Biochemist: The target is a polymerase nucleotidyl transferase domain-containing protein from Chloroflexota, possibly just one domain, and the binder is a nanobody. How does it sit?

Target: MATSNPSRVKIKIPKKELIALCRRYQVQKLALFGSVLGNNFSADSDVDVLVSFLPNARIGLLTFSRLQRELAELFHRPVDLVPMDGLKPLIRDSVLADIEEIYAA

Starting nanobody: QVQLVESGGGSAQPGGSLRLSCAVSGSIFNVLSAGWFRQAPGKQRELVARIYAYSGTINYADSVKGRFTISRDNGWNTVYLQSNSLKPEDSAVYYCNVRDLNGVSVRVRNYWGQGTQVTVSS

This is the structural model for those sequences.
Amino acid sequence: MATSNPSRVKIKIPKKELIALCRRYQVQKLALFGSVLGNNFSADSDVDVLVSFLPNARIGLLTFSRLQRELAELFHRPVDLVPMDGLKPLIRDSVLADIEEIYAA
Amino acid sequence: QVQLVESGGGSAQPGGSLRLSCAVSGSIFNVLSAGWFRQAPGKQRELVARIYAYSGTINYADSVKGRFTISRDNGWNTVYLQSNSLKPEDSAVYYCNVRDLNGVSVRVRNYWGQGTQVTVSS
């Protein structure tokens, strides 16, 4: 289910559209990180997004790229989509400790 | 400290080519994206091309599609912009940008070069 905490999220999250998109792409979790959660977010800022997929999902690079483009259309901003398991181990726990989950299956 | 230095700018005739390079020095940790932006006098800075590290997606401004090609080396130590079929409207200062997820502060850092001038005249 999509969840949001608008107190620190600097963009509007269109919940119904986000849920439909995440279900179509077999997303397990979607979370915001980076400047969209802080005071330095501007009109020109990218939206940094972390994603994980359901265990049986088979998401190739083309499908991943399509999801990134559709999220950018949904948020009306460039999106930088990062798989959670693509984070380097050194920083993974620290990044995951400071995220804003906006969807969970 | 991360530092970006652009080179390869200069003057060209319409229809000519320039290859811009951006040397990235210092410790980049987890590159999210790299790109080229440009700013003409009196105009806002605009995206020219961006390449995303994880998706491999490349976005070009409509005005340069088919004429410009962004690329990078495997380590993201150099980012290139091959600029073909240049037009007078391509004249601008071109800036390199790298977005990196800093391992120490766990913050997304935007690094910018100081720019290189491209001038296309008849």
């Amino acid at each position: 289910m999509a969840t949001s905490n608008p107190s620190r999220v600097k963009i509007k999250i269109p919940k119904k559209e986000l849920i439909a998109l995440c279900r179509r792409y077999q997303v397990q979790k979607l979370a915001l990180f980076g400047s969209v959660l802080g005071n330095n977010f501007s009109a020109d800022s990218d939206v940094d997004v972390l994603v994980s997929f359901l265990p049986n999902a088979r998401i190739g690079l083309l499908t991943f790229s399509r999801l990134q483009r559709e999220l950018a259309e949904l948020f009306h901003r460039p999106v930088d989509l990062v798989p959670m398991d693509g984070l380097k181990p050194l920083i993974r726990d620290s990044v995951l400790a400071d995220i804003e989950e906006i969807y969970a299956a | 400290q991360v530092q970006l230095v652009e080179s390869g700018g200069g003057s060209a005739q319409p229809g000519g080519s320039l290859r811009l390079s951006c040397a990235v020095s210092g410790s980049i940790f987890n590159v999210l994206s790299a790109g080229w932006f440009r700013q003409a006098p009196g105009k806002q800075r605009e995206l020219v091309a961006r390449i995303y590290a994880y998706s491999g997606t490349i976005n070009y401004a409509d005005s340069v599609k088919g004429r410009f090609t962004i690329s990078r080396d495997n380590g993201w130590n150099t980012v290139y912009l091959q600029s073909n079929s240049l037009k007078p409207e391509d004249s601008a200062v071109y800036y390199c940008n790298v977005r990196d997820l800093n391992g120490v502060s766990v913050r997304v850092r935007n690094y910018w070069g100081q720019g290189t001038q491209v001038t296309v005249s008849s």

Structural biologist: Numbering sequentially along each chain, the nanobody's Arg50 and Arg99 face an acidic patch of target Asp46, Asp48 and Asp80. CDR1 meets target Lys88, CDR2 lies across target Phe64, Gln68 and Pro83, and CDR3 covers hydrophobic target Phe33, Ile91 and Val95. All structures are computed, and every effect comes from comparing predicted interfaces, not from measurement.

Biochemist: Will the target be bound less tightly after p.Tyr52Phe in CDR2?

Structural biologist: Yes, less tightly, the prediction says. The ring stays against target Asp80 but loses target Gln68. The hydroxyl probably suits these polar surroundings.

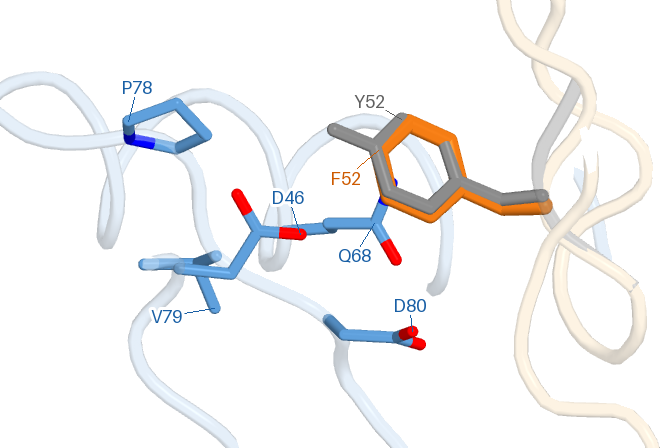
Binder p.Tyr52Phe near target Gln68 and Asp80, with the old side chain gray, the new one orange and target residues blue. Here and below, any dashes link polar atoms that lie close in one sampled model; the text goes by what most predictions agree on, which may be fewer bonds.

Biochemist: Is my colleague right that p.Leu101Tyr in CDR3 binds more poorly?

Structural biologist: Yes, far more poorly as modelled. Leucine nestles against target Phe33, Ile91 and Val95, whereas tyrosine yields no reliable pose. It may be too bulky.

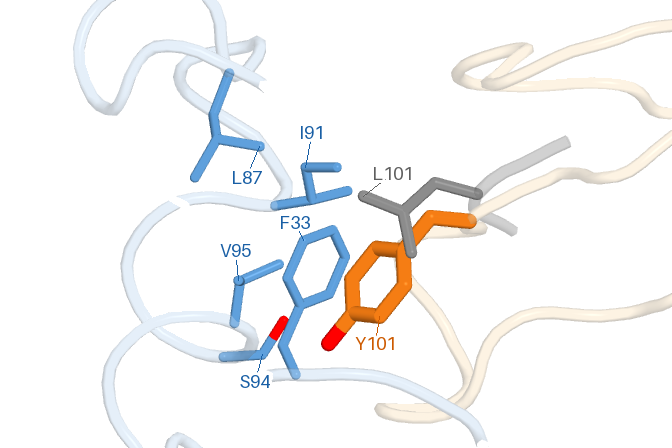
Binder p.Leu101Tyr near target Phe33, Ile91 and Val95.

Biochemist: Would p.Tyr54His in CDR2 be a stronger or weaker candidate?

Structural biologist: Neither; it is predicted to be equivalent, so tyrosine stays. Histidine still lies on target Val82 and Pro83, and the lost hydrogen bond to the backbone of target Gly86 appears dispensable.

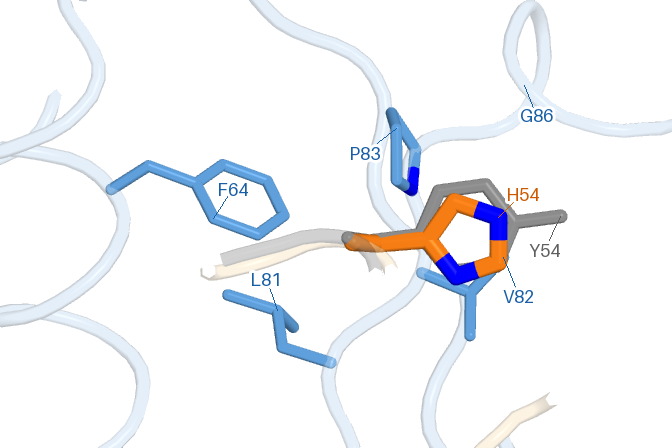
Binder p.Tyr54His near target Val82, Pro83 and Gly86.

Biochemist: Will binding loosen with p.Ala34Gly in CDR1 plus p.Ser105Thr and p.Val106Gly in CDR3?

Structural biologist: No, it is predicted to be far tighter, and all three carry forward. Position 34 has no steady target contact either way, Thr105 grazes target Ser94, and Gly106 gives up most of valine's packing on target Ser94 and Val95. The binder's Tyr52 gains a hydrogen bond to target Asp46, while its Ser55 and Arg99 lose some packing. These contacts hardly explain the gain, and no edit can be credited alone.

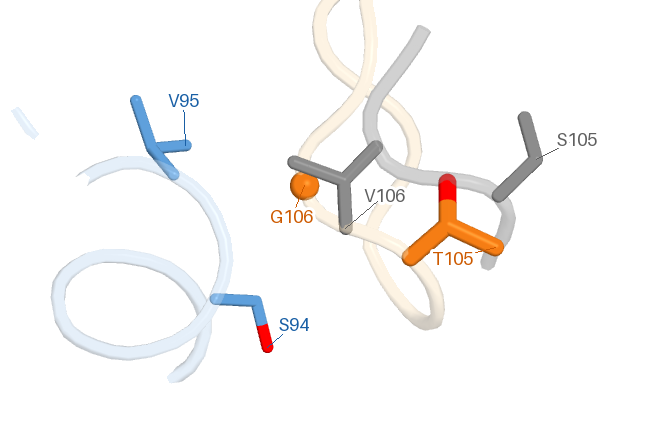
Binder p.Val106Gly and p.Ser105Thr near target Ser94 and Val95.

Biochemist: Does p.Arg99Lys in CDR3 bind more poorly than the best design so far, as my colleague thinks?

Structural biologist: Yes, by prediction. Lysine keeps the salt bridges to target Asp46, Asp48 and Asp80, and the binder's Asn30 gains a hydrogen bond, so the contacts don't explain it. Arginine's broad guanidinium may span the carboxylates better.

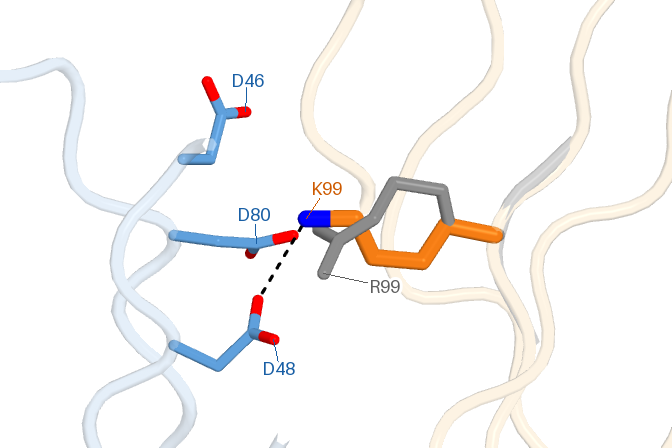
Binder p.Arg99Lys near target Asp46, Asp48 and Asp80.

Biochemist: Stronger or weaker with p.Leu101Phe, p.Arg107Val and p.Val108Lys in CDR3?

Structural biologist: Much weaker, as computed. No dependable pose emerges. The edits enlarge the leucine, remove a salt bridge to target Asp98 and put charge where valine met target Phe33; any could contribute.

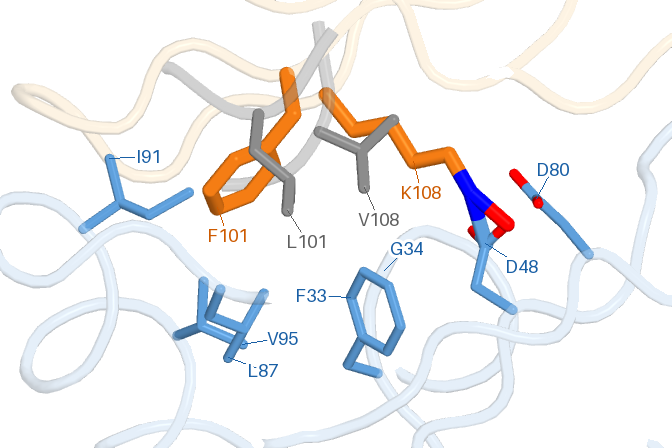
Binder p.Leu101Phe and p.Val108Lys near target Phe33, Ile91 and Val95.

Biochemist: Will the target be held less tightly after p.Asn30Tyr in CDR1?

Structural biologist: Yes, that is the prediction. Position 30 trades target Ile91 for Leu87, the binder's Tyr54 reaches target Leu61, and its Leu101 leaves target Phe33. The large ring may unsettle nearby packing.

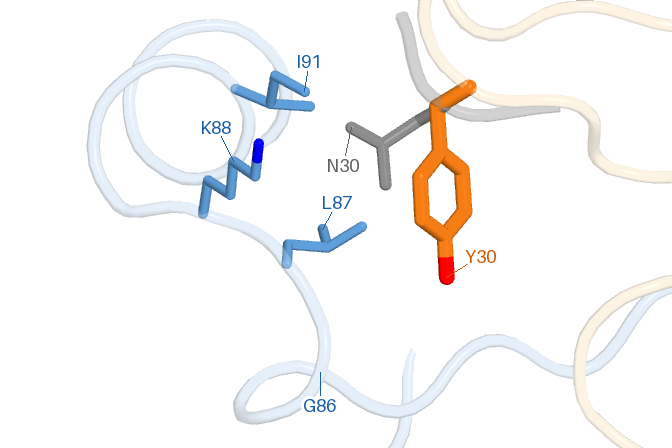
Binder p.Asn30Tyr near target Leu87 and Ile91.

Biochemist: My colleague expects poorer binding from p.Thr57Ile in CDR2. Do you agree?

Structural biologist: No, predicted binding is stronger, and we keep it. Threonine hydrogen-bonds to target Gln68; isoleucine instead rests along helical target Ser65, Gln68 and Arg69. Covering their nonpolar carbons seems to outweigh that bond.

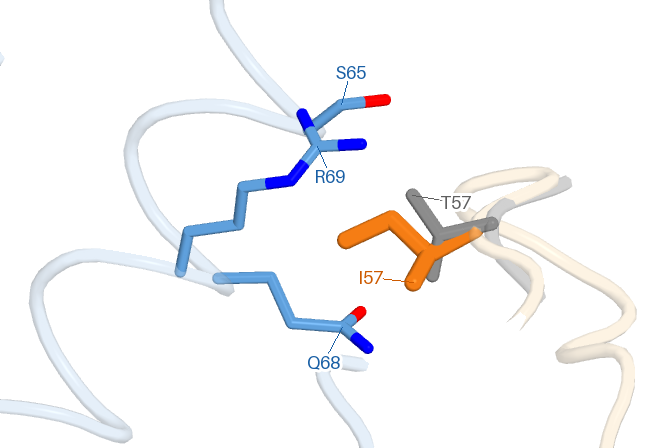
Binder p.Thr57Ile near target Ser65, Gln68 and Arg69.

Biochemist: Would p.Asn30Asp, p.Tyr52Asn and p.Val108Asn make a stronger or weaker candidate?

Structural biologist: Far weaker, the prediction suggests. The pose becomes uncertain. The original residues contact target Lys88 and Ile91, Asp46 and Asp80, and Phe33, respectively. Losing the ring and the hydrophobic valine could matter, but the effects are inseparable.

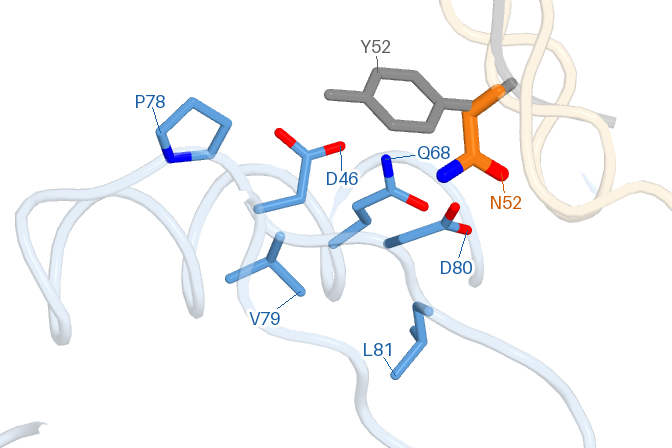
Binder p.Tyr52Asn, laid onto the earlier design's pose, near target Asp46 and Asp80.

Biochemist: Will binding loosen after p.Ser33His in CDR1?

Structural biologist: Yes, greatly, as modelled. Serine only brushes target Asp80. Histidine hydrogen-bonds to it, but the binder's Tyr52 and Arg99 lose their bonds to target Asp46, suggesting crowding.

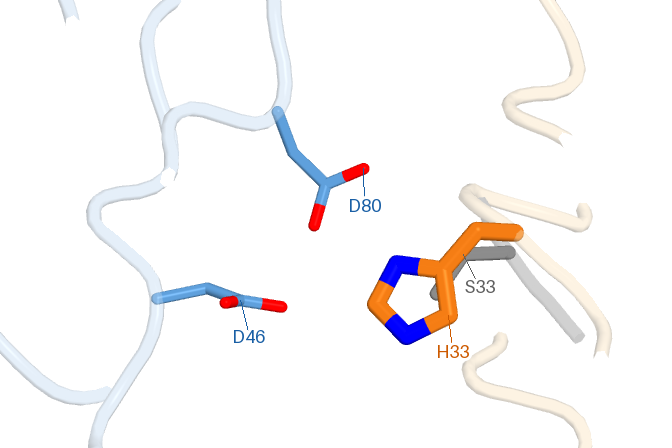
Binder p.Ser33His near target Asp46 and Asp80.

Biochemist: Is my colleague right to expect poorer binding from p.Phe29Trp and p.Leu32Ser in CDR1 with p.Tyr52Phe?

Structural biologist: Yes, far poorer in the prediction. Trp29 keeps its backbone bond to target Lys88 but loses the packing there. Ser32, where leucine made only light contact, hydrogen-bonds to target Asp80, while Phe52 loses target Asp46. The binder's Tyr54, Leu101 and Val108 also shed contacts. Only p.Tyr52Phe is known to score against the design alone.

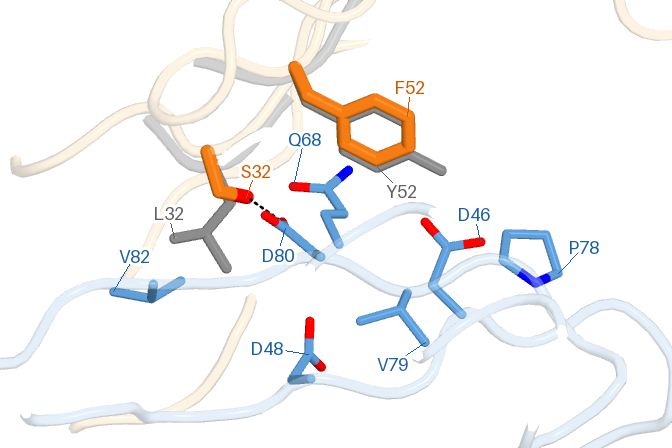
Binder p.Tyr52Phe and p.Leu32Ser near target Asp46 and Asp80.

Biochemist: Stronger or weaker with p.Ser33Val, p.Arg99Lys and, also in CDR3, p.Gly103Ile?

Structural biologist: Much weaker, by prediction. There is no trustworthy pose. Lysine is already unfavorable alone, and the others add bulk where small residues skim target Asp80, Leu90 and Ile91.

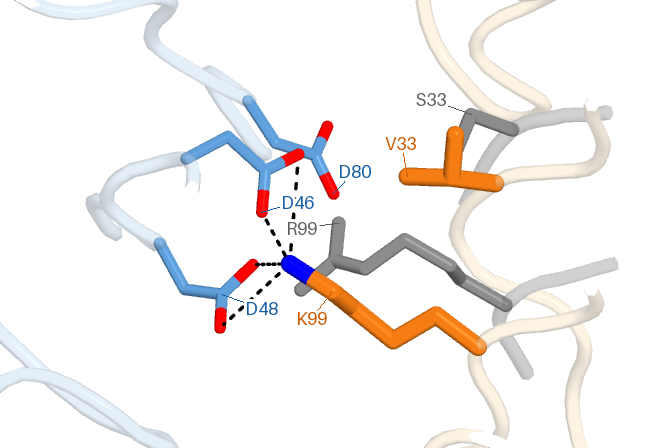
Binder p.Arg99Lys and p.Ser33Val near target Asp46, Asp48 and Asp80.

Biochemist: Will the target be bound less tightly after p.Tyr54Ile?

Structural biologist: Yes, as computed. Isoleucine keeps target Val82 and Pro83 and loses Gly86, just as histidine does without penalty. I infer that a flat ring suits this surface better than a branched chain.

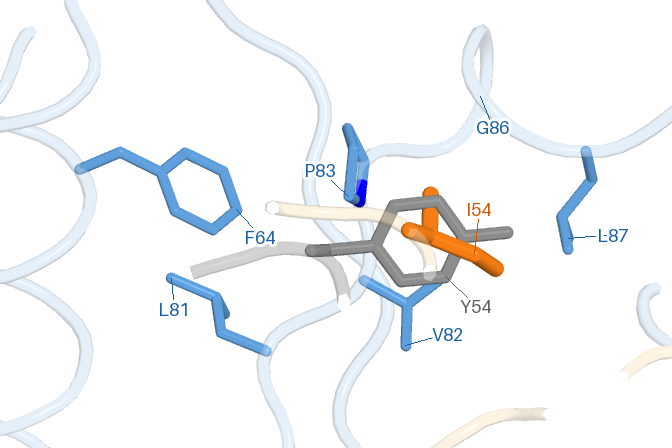
Binder p.Tyr54Ile near target Val82, Pro83 and Gly86.

Biochemist: Does p.Asn30Gln bind more poorly, as my colleague suspects?

Structural biologist: No, it is predicted to bind more strongly, and it carries forward. Asparagine leans on target Lys88 and Ile91. Glutamine contacts target Leu87 and Lys88 and hydrogen-bonds to the backbone of target Gly86 and Lys88, probably thanks to its extra reach. The binder's Tyr54 gives up target Gly86 and Val82.

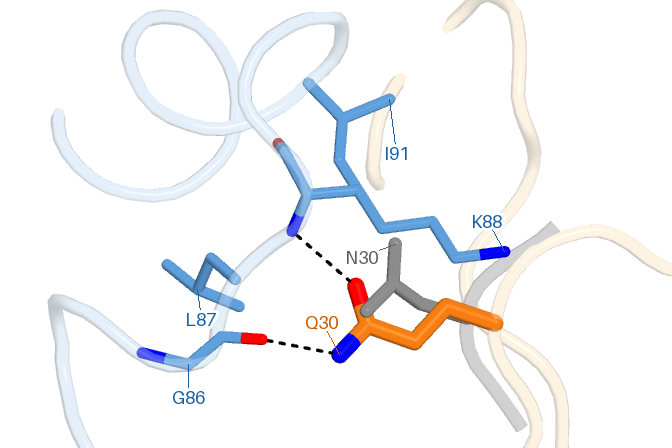
Binder p.Asn30Gln near target Gly86, Leu87 and Lys88.

Biochemist: Would p.Tyr54Gly, p.Gly103Phe and p.Arg107Tyr be a stronger or weaker candidate?

Structural biologist: Far weaker, as modelled. Gly54 abandons target Phe64 and Pro83, and Tyr107 exchanges the salt bridge to target Asp98 for a hydrogen bond and packing. Phe103 settles on target Leu90 and Ile91, apparently without compensating. The blame can't be apportioned.

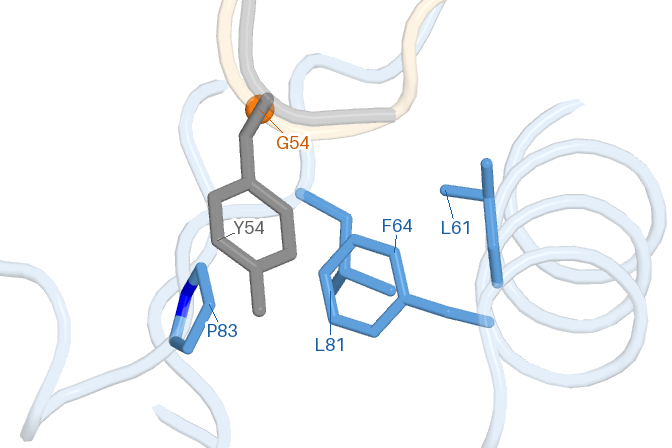
Binder p.Tyr54Gly near target Phe64 and Pro83.

Biochemist: Will binding loosen with p.Tyr52Phe, p.Tyr54Gln and p.Gly103Asp?

Structural biologist: Yes, in the prediction. Phe52 loses target Asp46 while picking up Val79, Gln54 trades target Phe64 for Val82, and Asp103, like glycine, scarcely meets the target. The missing hydroxyl at 52 might suffice to explain it.

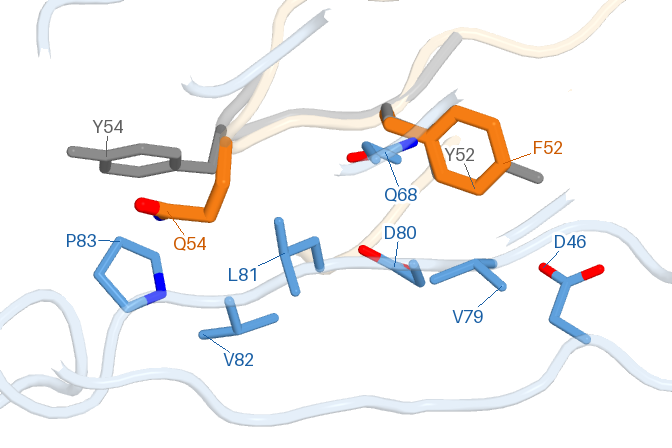
Binder p.Tyr52Phe and p.Tyr54Gln near target Asp46, Asp80 and Pro83.

Biochemist: My colleague thinks p.Leu101Phe alone binds more poorly. True?

Structural biologist: Yes, far more poorly by prediction. Leucine here contacts target Ile91, and phenylalanine adds target Phe33 and Val95. However, the binder's Phe29 loses its packing on target Lys88, Leu90 and Ile91. As with tyrosine, the ring seems too large.

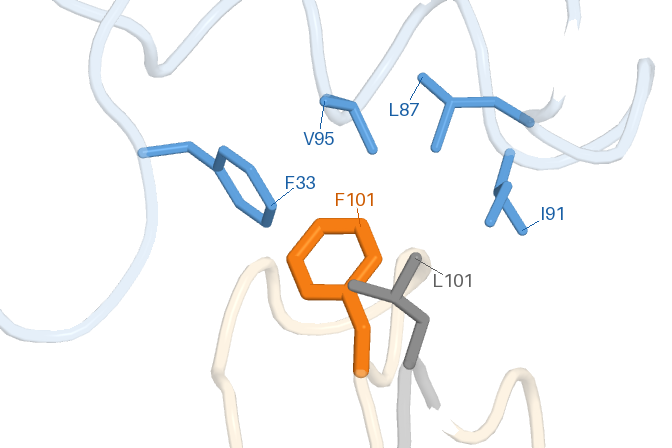
Binder p.Leu101Phe near target Phe33, Ile91 and Val95.

Biochemist: Stronger or weaker with p.Phe29Ile, p.Leu32Phe and p.Ile57Phe?

Structural biologist: Much weaker, as computed. Ile29 retains only the backbone bond to target Lys88, and Phe57 only target Arg69. Phe32 presses on target Phe33, Asp80 and Val82, while the binder's Tyr52 loses target Asp46 and its Ser55 loses the bond to target Ser65. New packing apparently can't offset this, though no edit is isolated.

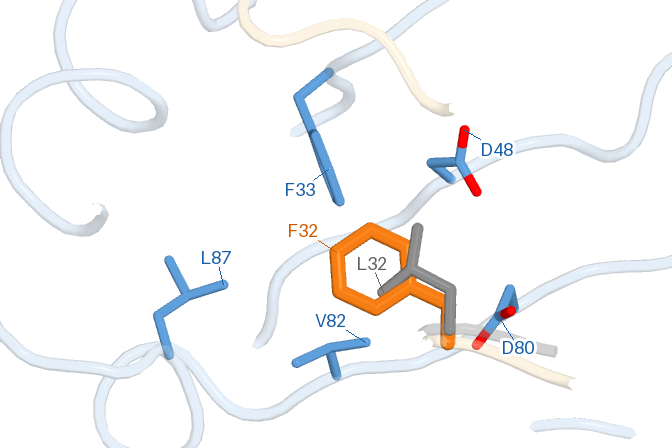
Binder p.Leu32Phe near target Phe33, Asp80 and Val82.

Biochemist: Will the target be bound less tightly after p.Arg99Ser?

Structural biologist: Yes, that is the prediction. Short, neutral serine forfeits the salt bridges to target Asp46, Asp48 and Asp80 and makes no lasting contact.

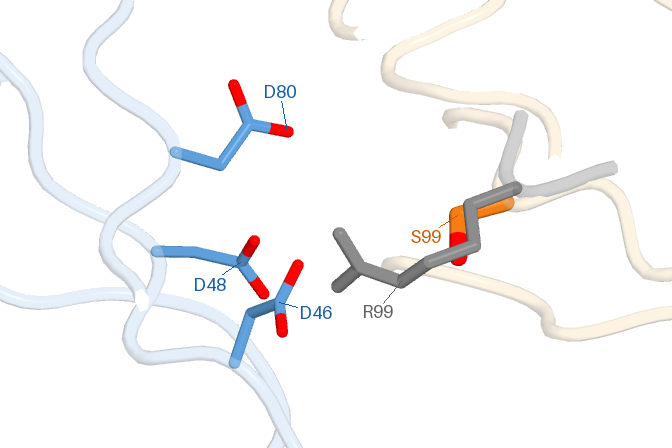
Binder p.Arg99Ser near target Asp46, Asp48 and Asp80.

Biochemist: Which design is best overall?

Structural biologist: The one carrying p.Asn30Gln, p.Ala34Gly, p.Thr57Ile, p.Ser105Thr and p.Val106Gly. It has a confidently modelled interface and is predicted to bind far better than the start.

Final nanobody: QVQLVESGGGSAQPGGSLRLSCAVSGSIFQVLSGGWFRQAPGKQRELVARIYAYSGIINYADSVKGRFTISRDNGWNTVYLQSNSLKPEDSAVYYCNVRDLNGVTGRVRNYWGQGTQVTVSS

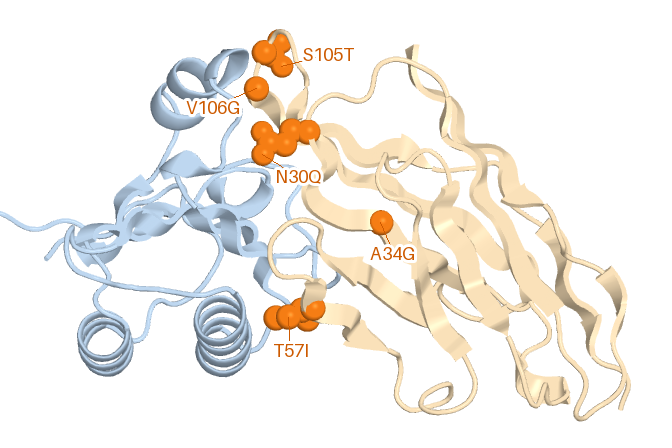
The final complex, with the target pale blue, the binder pale orange and side chains that differ from the start as orange spheres.

Biochemist: So what does this target want from a binder?

Structural biologist: At the acidic patch, the predictions favor binder Arg99 and Tyr52, with Arg50 alongside. They favor glutamine at binder position 30 to reach the target's backbone, isoleucine at 57 against its helix, a flat ring at 54 and leucine at 101. The binder's Phe29 and Val108 supply hydrophobic packing and its Arg107 pairs with target Asp98, though none is edited alone. Its Gly34, Thr105 and Gly106 are supported only as a set.

They disfavor aromatics at 101, tyrosine at 30, histidine at 33, losing the hydroxyl at 52, and lysine or serine at 99. A new contact seems to help little when it displaces more valuable ones nearby.